User: The target is a bacterial DUF4258 domain-containing protein.

Target sequence: MEGTKYFRDMLEERGINPSWVERAITTPEKVEDHDDGTRHFLRRIEEHENRWLRVVVNMRSQPNKAVTAFFDRRMRDKK

Starting nanobody, numbered sequentially along the chain: EVQLVESGGGLVQAGGSLRLSCVASGIITDNIPLAWYRQPPGNERDWVATIFLSIEIYADSVKGRFTVSRDNAKNTLYLQMNSLEPEDTATYYCWDRTRNIWGQGTLVTVSS

Computed backbone of the complex, before any changes:
Amino acid sequence: MEGTKYFRDMLEERGINPSWVERAITTPEKVEDHDDGTRHFLRRIEEHENRWLRVVVNMRSQPNKAVTAFFDRRMRDKK
Amino acid sequence: EVQLVESGGGLVQAGGSLRLSCVASGIITDNIPLAWYRQPPGNERDWVATIFLSIEIYADSVKGRFTVSRDNAKNTLYLQMNSLEPEDTATYYCWDRTRNIWGQGTLVTVSS
Repeated sequence: MEGTKYFRDMLEERGINPSWVERAITTPEKVEDHDDGTRHFLRRIEEHENRWLRVVVNMRSQPNKAVTAFFDRRMRDKK
Repeated sequence: EVQLVESGGGLVQAGGSLRLSCVASGIITDNIPLAWYRQPPGNERDWVATIFLSIEIYADSVKGRFTVSRDNAKNTLYLQMNSLEPEDTATYYCWDRTRNIWGQGTLVTVSS
């Protein structure tokens, strides 16, 4: 519906399981609110070597839309 | 004590549609993650869809066919299921992640 086809295709191309995105959004370890109106949800993914998944959501759109997701190497070794 | 009660399950032919409802006895808000899971006969529960804030997230097996939504004024979570296939046969459960409360389930049977 809400441009989610593009986001879902991106997840597939990057090998990111949608359940990891769900986990990051609903039970994040860190949340950042950015000036561009996005909220970033960060969580380590146990099945993926505890790497940090960053999920970016546009909080100004209605409904809120996931924009992108990726493993953020800048968060390496963070607790 | 908050309870979740699913309804709307039944027998439907392949290609058909059903709309499931999950009514909460307590207040739900956008800040409460709500999910649908399903348990096919003889299998474990599988995640289907989650709504949190206005973010909708779907398992790959149902993307494009199922739509999750909520009506907070009615304390109700919905699952619109279209283009049903026999593999969608399962007991469907709603889950309030925050309170860790499950409904009793509603059976959906899709015949070929």

All structures and binding effects discussed here are predicted rather than measured.

With this nanobody as the template, the first round is I55Y. In CDR2, I55 rests against the target's I25 and V57. What happens?

Reply: Predicted affinity decreases sharply. The model finds no reliable placement for the variant, so its contacts are unknown. Tyrosine may be too bulky or polar for this hydrophobic patch.

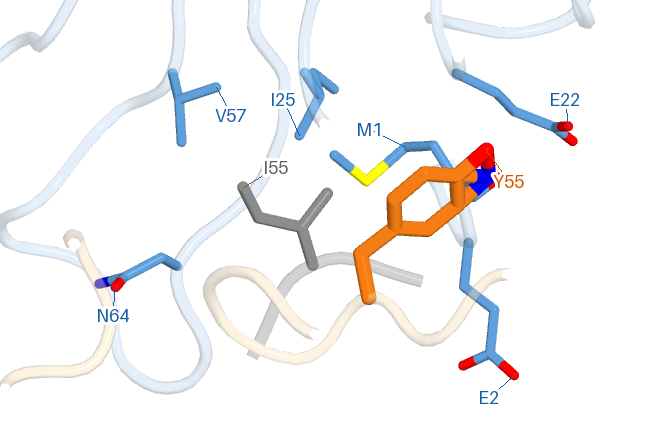
I55Y near target E22, I25, V57 and N64, with the old side chain gray, the new one orange and target residues blue. Only one of the repeated predictions is pictured each time, with dashes for its possible hydrogen bonds; only those that persist from model to model count as bonds in the text.

User: What about L53I? This CDR2 leucine only grazes the target's R39, M59 and N64.

Reply: The modelled interaction gets much weaker, and the binding position becomes uncertain. Such light contacts don't explain so large a loss.

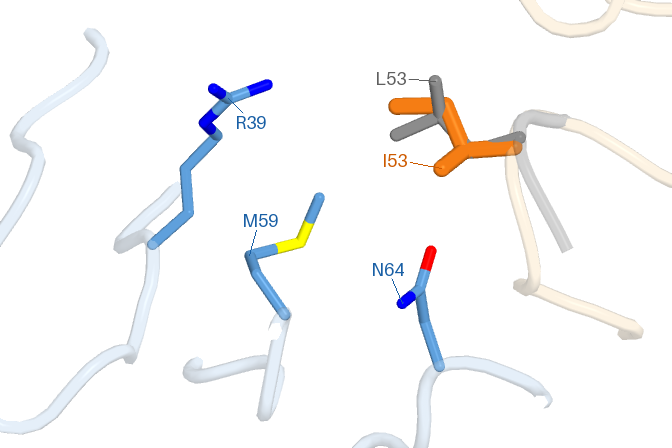
L53I overlaid on the template's pose, near target R39, M59 and N64.

User: Next come F52L, S54N and I57M together, all in CDR2. F52 lies against target I25 and T26, and I57 against E22 and I25. S54 touches target P63 and N64, hydrogen bonding to Q62 and the N64 backbone.

Reply: The combination is computed to be unfavorable, with no dependable pose. Losing the aromatic ring could matter, but this round cannot separate the mutations.

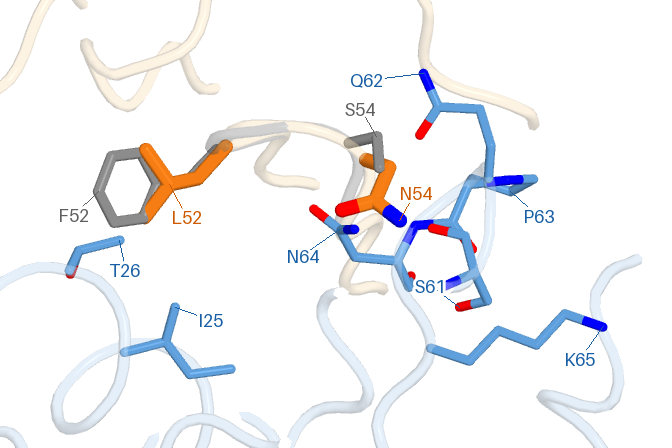
S54N and F52L overlaid on the template's pose, near target I25, T26 and Q62 through N64.

User: In CDR1, P33 sits against the target's T26. How does P33R fare?

Reply: It is predicted to be very damaging, and no convincing complex emerges. A long, charged arginine probably cannot fit where the compact, rigid proline sits.

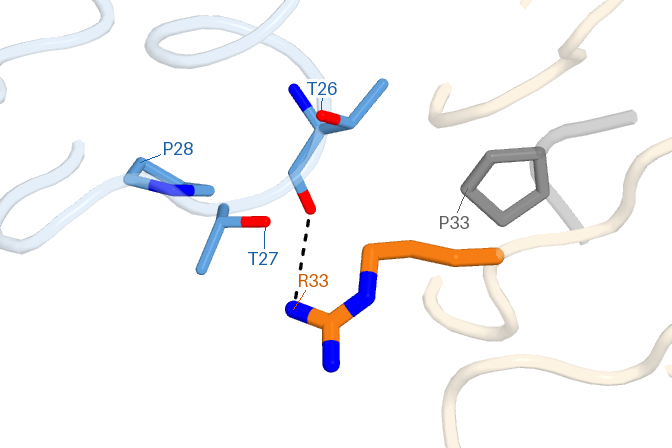
P33R beside target T26, T27 and P28.

User: And E56L, at a CDR2 position with no consistent target contact?

Reply: The swap is predicted to be tolerated, with no real gain, so the template stays. Leucine finds no lasting partner either, suggesting this side chain contributes little. Nearby, S54 loses its hydrogen bond to the target's N64 backbone.

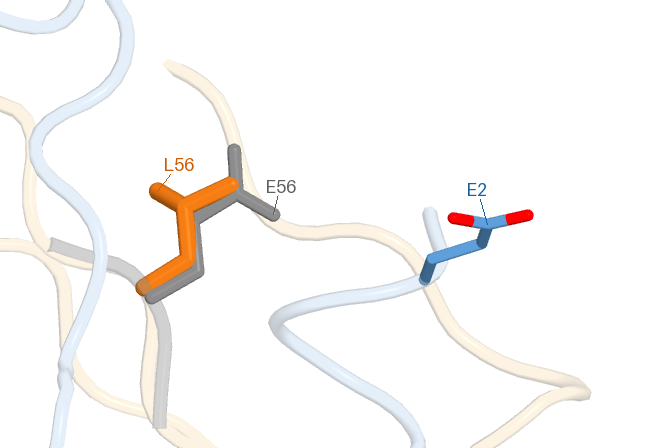
E56L with target E2.

User: What does F52L do alone, replacing the ring that meets target I25 and T26?

Reply: Predicted affinity decreases steeply, further than in the triple mutant. The pose is unresolved, but leucine likely cannot cover these residues as a broad, flat ring does.

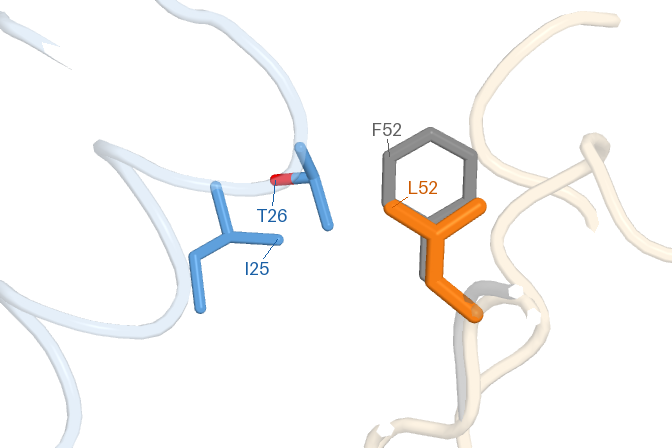
F52L overlaid on the template's pose, near target I25 and T26.

User: Now I57R. The isoleucine leans on the target's E22 and I25.

Reply: The modelled interaction is about as strong as before, and the mutation is not kept. The nanobody adopts a different pose, with R57 lying against target E22 and forming a salt bridge to it. That pairing may offset the lost I25 contact.

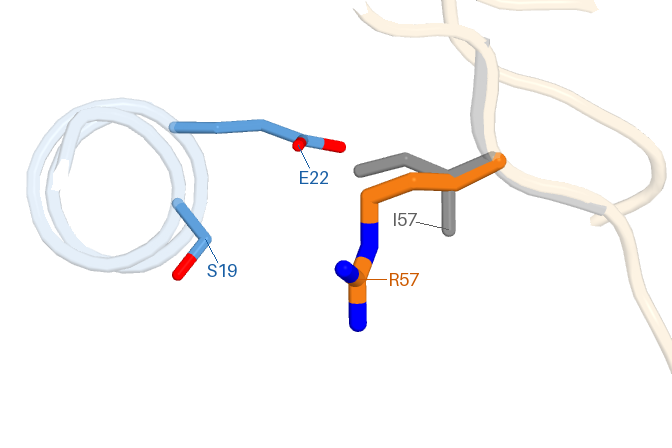
I57R near target S19 and E22, with the old binder overlaid on the new pose.

User: Y58, in CDR2, just brushes the target's P18. What comes of Y58W?

Reply: Predicted affinity is essentially unchanged, leaving the template as it is. W58 reaches target T4 and R8, and the nanobody's K63 gains a salt bridge with target E12, while S54 loses its bond to the N64 backbone. These changes may roughly cancel.

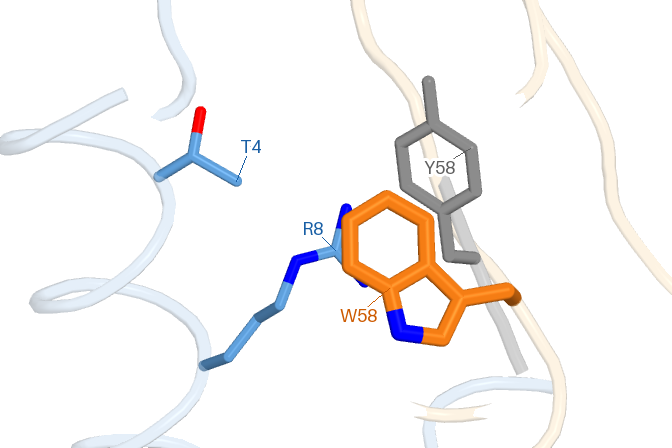
Y58W beside target T4 and R8.

User: And Y58D, replacing that same tyrosine at the edge of target P18?

Reply: This is computed to be favorable, and it becomes the template. D58 forms a salt bridge and a backbone hydrogen bond with target R8, which also pairs with the nanobody's D60. K63 pairs with target E12 and L53 settles against F41, though S54 loses its bond to the N64 backbone. Since the E12 pairing also appears with tryptophan, negative charge beside R8 is the likelier source of the gain.

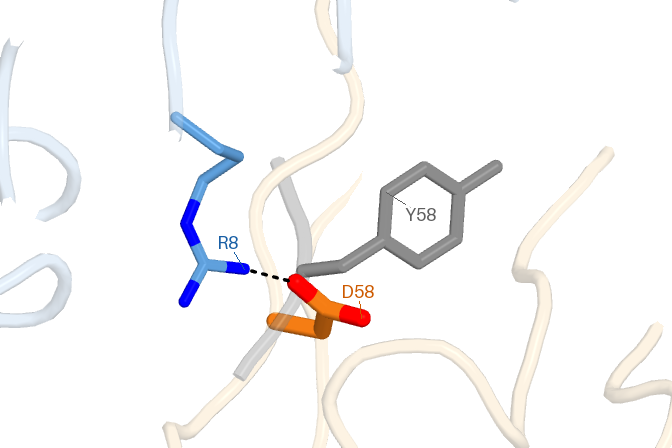
Y58D beside target R8.

User: The next round combines L53I, S54G and I55L. At this point L53 touches target F41, S54 touches P63, and I55 touches I25 and V57.

Reply: Predicted affinity increases, and all three are carried forward. I53 keeps the F41 contact and adds a backbone hydrogen bond to target N64, while G54 only skims P63 and N64. L55 retains target I25 and V57 and extends to N64, K65 and A66, although I57 loses a contact with V21. Glycine may let the loop settle closer, but no single mutation can be credited. L53I alone is predicted to be very damaging in the starting design, so context evidently matters.

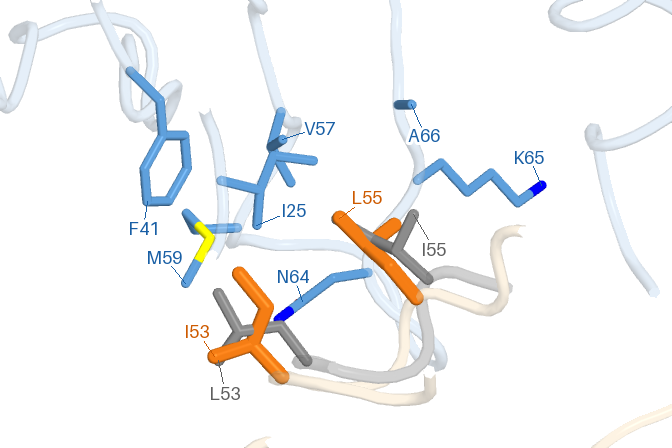
I55L and L53I among target I25, F41, V57, N64, K65 and A66.

User: L55 now nestles among target I25, V57, N64, K65 and A66. What about L55H?

Reply: The modelled interaction gets far weaker, with no trustworthy placement. Like tyrosine, histidine brings a rigid, polar ring to a site that seems to prefer aliphatic side chains.

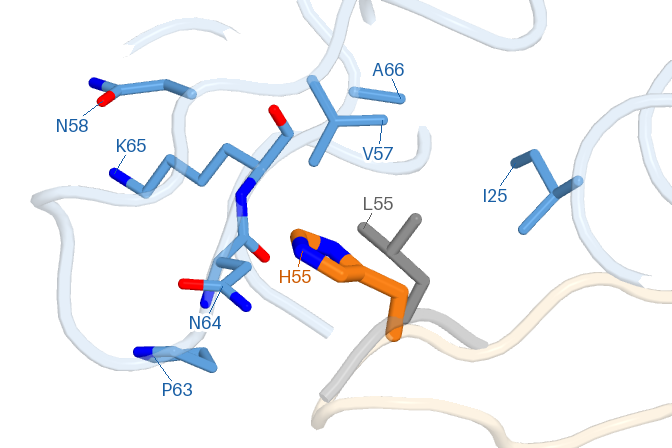
L55H overlaid on the template's pose, near target I25, V57 and N64 through A66.

User: Consider F52L, I53Y and L55D together. F52 covers target I25 and T26, I53 touches F41 and bonds to N64, and L55 fills the patch around I25 and V57.

Reply: The set is predicted to be severely damaging, and the model cannot settle on a pose. Burying aspartate among hydrophobic residues should be costly, but F52L is already unfavorable alone, so the blame cannot be divided.

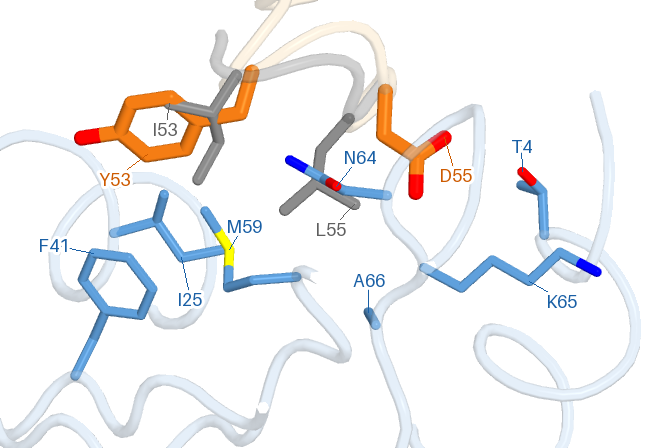
L55D and I53Y overlaid on the template's pose, near target I25, F41, M59 and N64.

User: In CDR3, R97 forms a salt bridge with the target's E22 and lies against T26. What does R97F do?

Reply: A large decrease in predicted affinity follows. No reliable complex is available, but phenylalanine cannot supply the positive charge that target E22 probably needs.

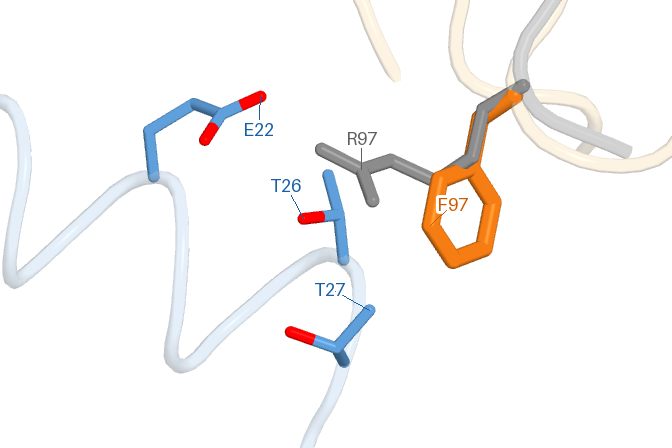
R97F overlaid on the template's pose, near target E22, T26 and T27.

User: How about I53M? I53 touches target F41 and makes the backbone hydrogen bond to N64.

Reply: The modelled interaction gets weaker. M53 keeps F41 and reaches target M59, but the N64 bond disappears. The longer side chain may shift the loop, costing more than the added contact returns.

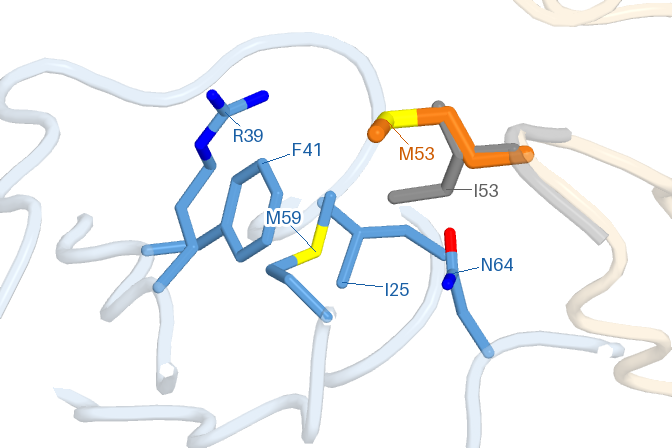
I53M near target F41, M59 and N64.

User: Then R97E, again replacing the arginine that meets target E22 and T26?

Reply: Reversing the charge is computed to be highly unfavorable, leaving the pose undetermined. Glutamate would both remove the salt bridge and repel target E22.

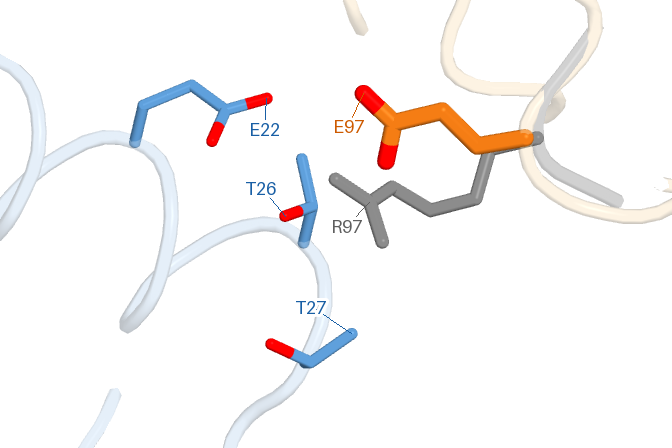
R97E overlaid on the template's pose, near target E22, T26 and T27.

User: Take F52L, L55V and R97L at once. F52 meets target I25 and T26, L55 spans I25, V57 and N64 through A66, and R97 pairs with E22.

Reply: Predicted affinity decreases greatly, and no credible pose remains. The ring and the charge both go, as in other damaging variants, so the effect of valine itself is unknown.

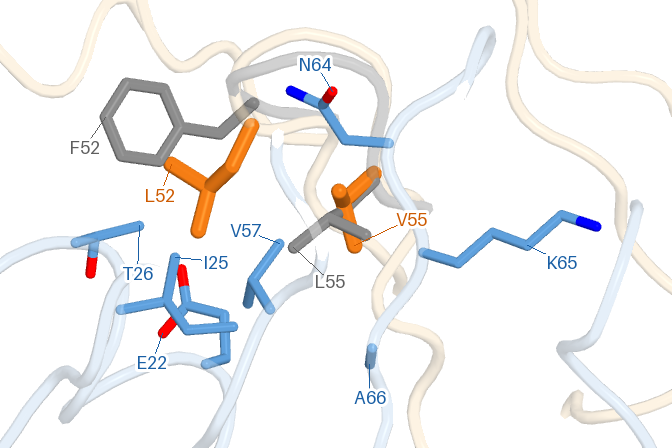
L55V and F52L overlaid on the template's pose, near target I25, T26, V57 and N64.

User: In the current template, I57 rests on the target's P18 and E22. What happens with I57T?

Reply: It is predicted to do heavy damage, with the placement left unclear. Threonine may be too short and polar to cover this surface, whereas the tolerated arginine offers a long carbon chain and a charge that suits E22.

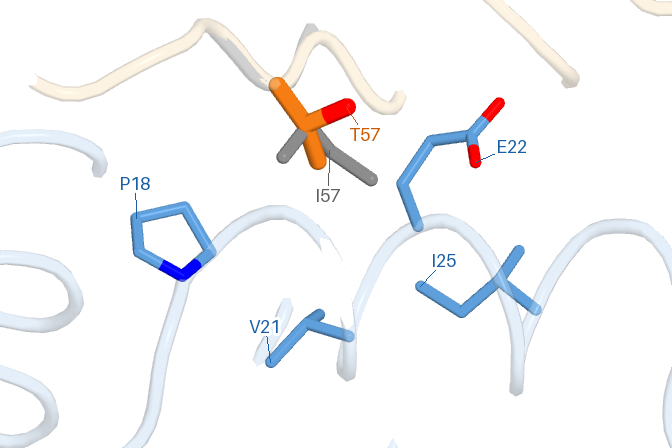
I57T overlaid on the template's pose, near target P18, V21, E22 and I25.

User: G54 makes only glancing contact with target P63 and N64. What about G54Q?

Reply: The modelled interaction gets much weaker. Q54 presses against target P63, and new contacts form from I53 to target M59, I57 to V21 and R97 to T27. However, I53 and L55 both lose their hold on target N64, and K63 leaves R8. A larger side chain here probably pushes the loop out of position.

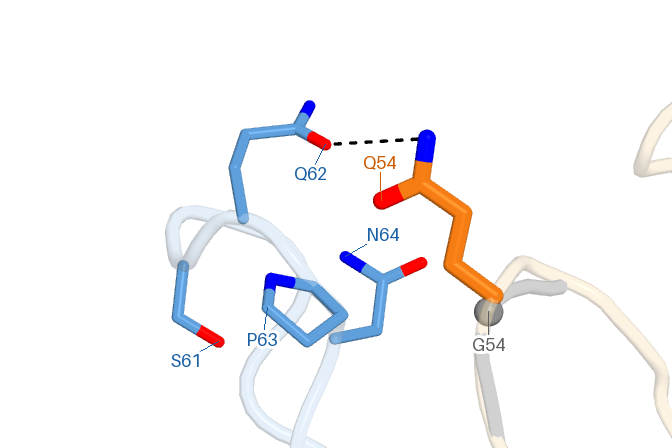
G54Q beside target S61, Q62, P63 and N64.

User: And F52Y, changing the ring that lies over target I25 and T26?

Reply: The mutation is predicted to be advantageous and joins the template. Y52 touches the same target residues, preserving the ring that leucine lacks. The contacts don't reveal why the added hydroxyl helps.

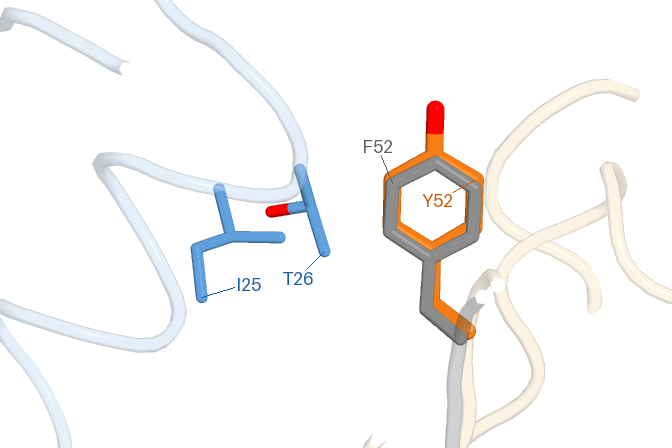
F52Y against target I25 and T26.

User: Which design comes out best overall?

Reply: The one carrying F52Y, L53I, S54G, I55L and Y58D. Its predicted affinity is far higher than the starting nanobody's, and its interface is modelled with confidence.

Final sequence: EVQLVESGGGLVQAGGSLRLSCVASGIITDNIPLAWYRQPPGNERDWVATIYIGLEIDADSVKGRFTVSRDNAKNTLYLQMNSLEPEDTATYYCWDRTRNIWGQGTLVTVSS

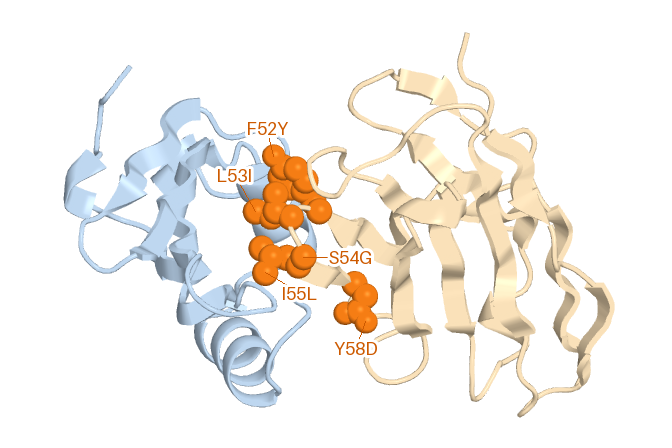
The final complex, with the target pale blue, the nanobody pale orange and side chains that differ from the start as orange spheres.

User: What does this target want from a binder?

Reply: The predictions favor close coverage of the target helix bearing E22, I25 and T26. That means an aromatic ring at binder position 52, preferably tyrosine, compact P33 against T26, and a side chain such as isoleucine at 57. R97 supplies a positive partner for target E22, which is also contacted by the binder's T50 and W47, neither tested by mutation.

In CDR2, they favor I53, G54 and L55 as a set, placing aliphatic side chains against target F41, I25 and V57 and the backbone close to N64. They also favor complementary charges, with binder D58 and D60 facing target R8, and K63 facing E12. Position 56 appears to matter little.

The changes to avoid, by these predictions, are losing the ring at binder position 52 or the positive charge at 97, polar rings at 55, bulk at 33 or 54, methionine at 53, and a short polar residue at 57.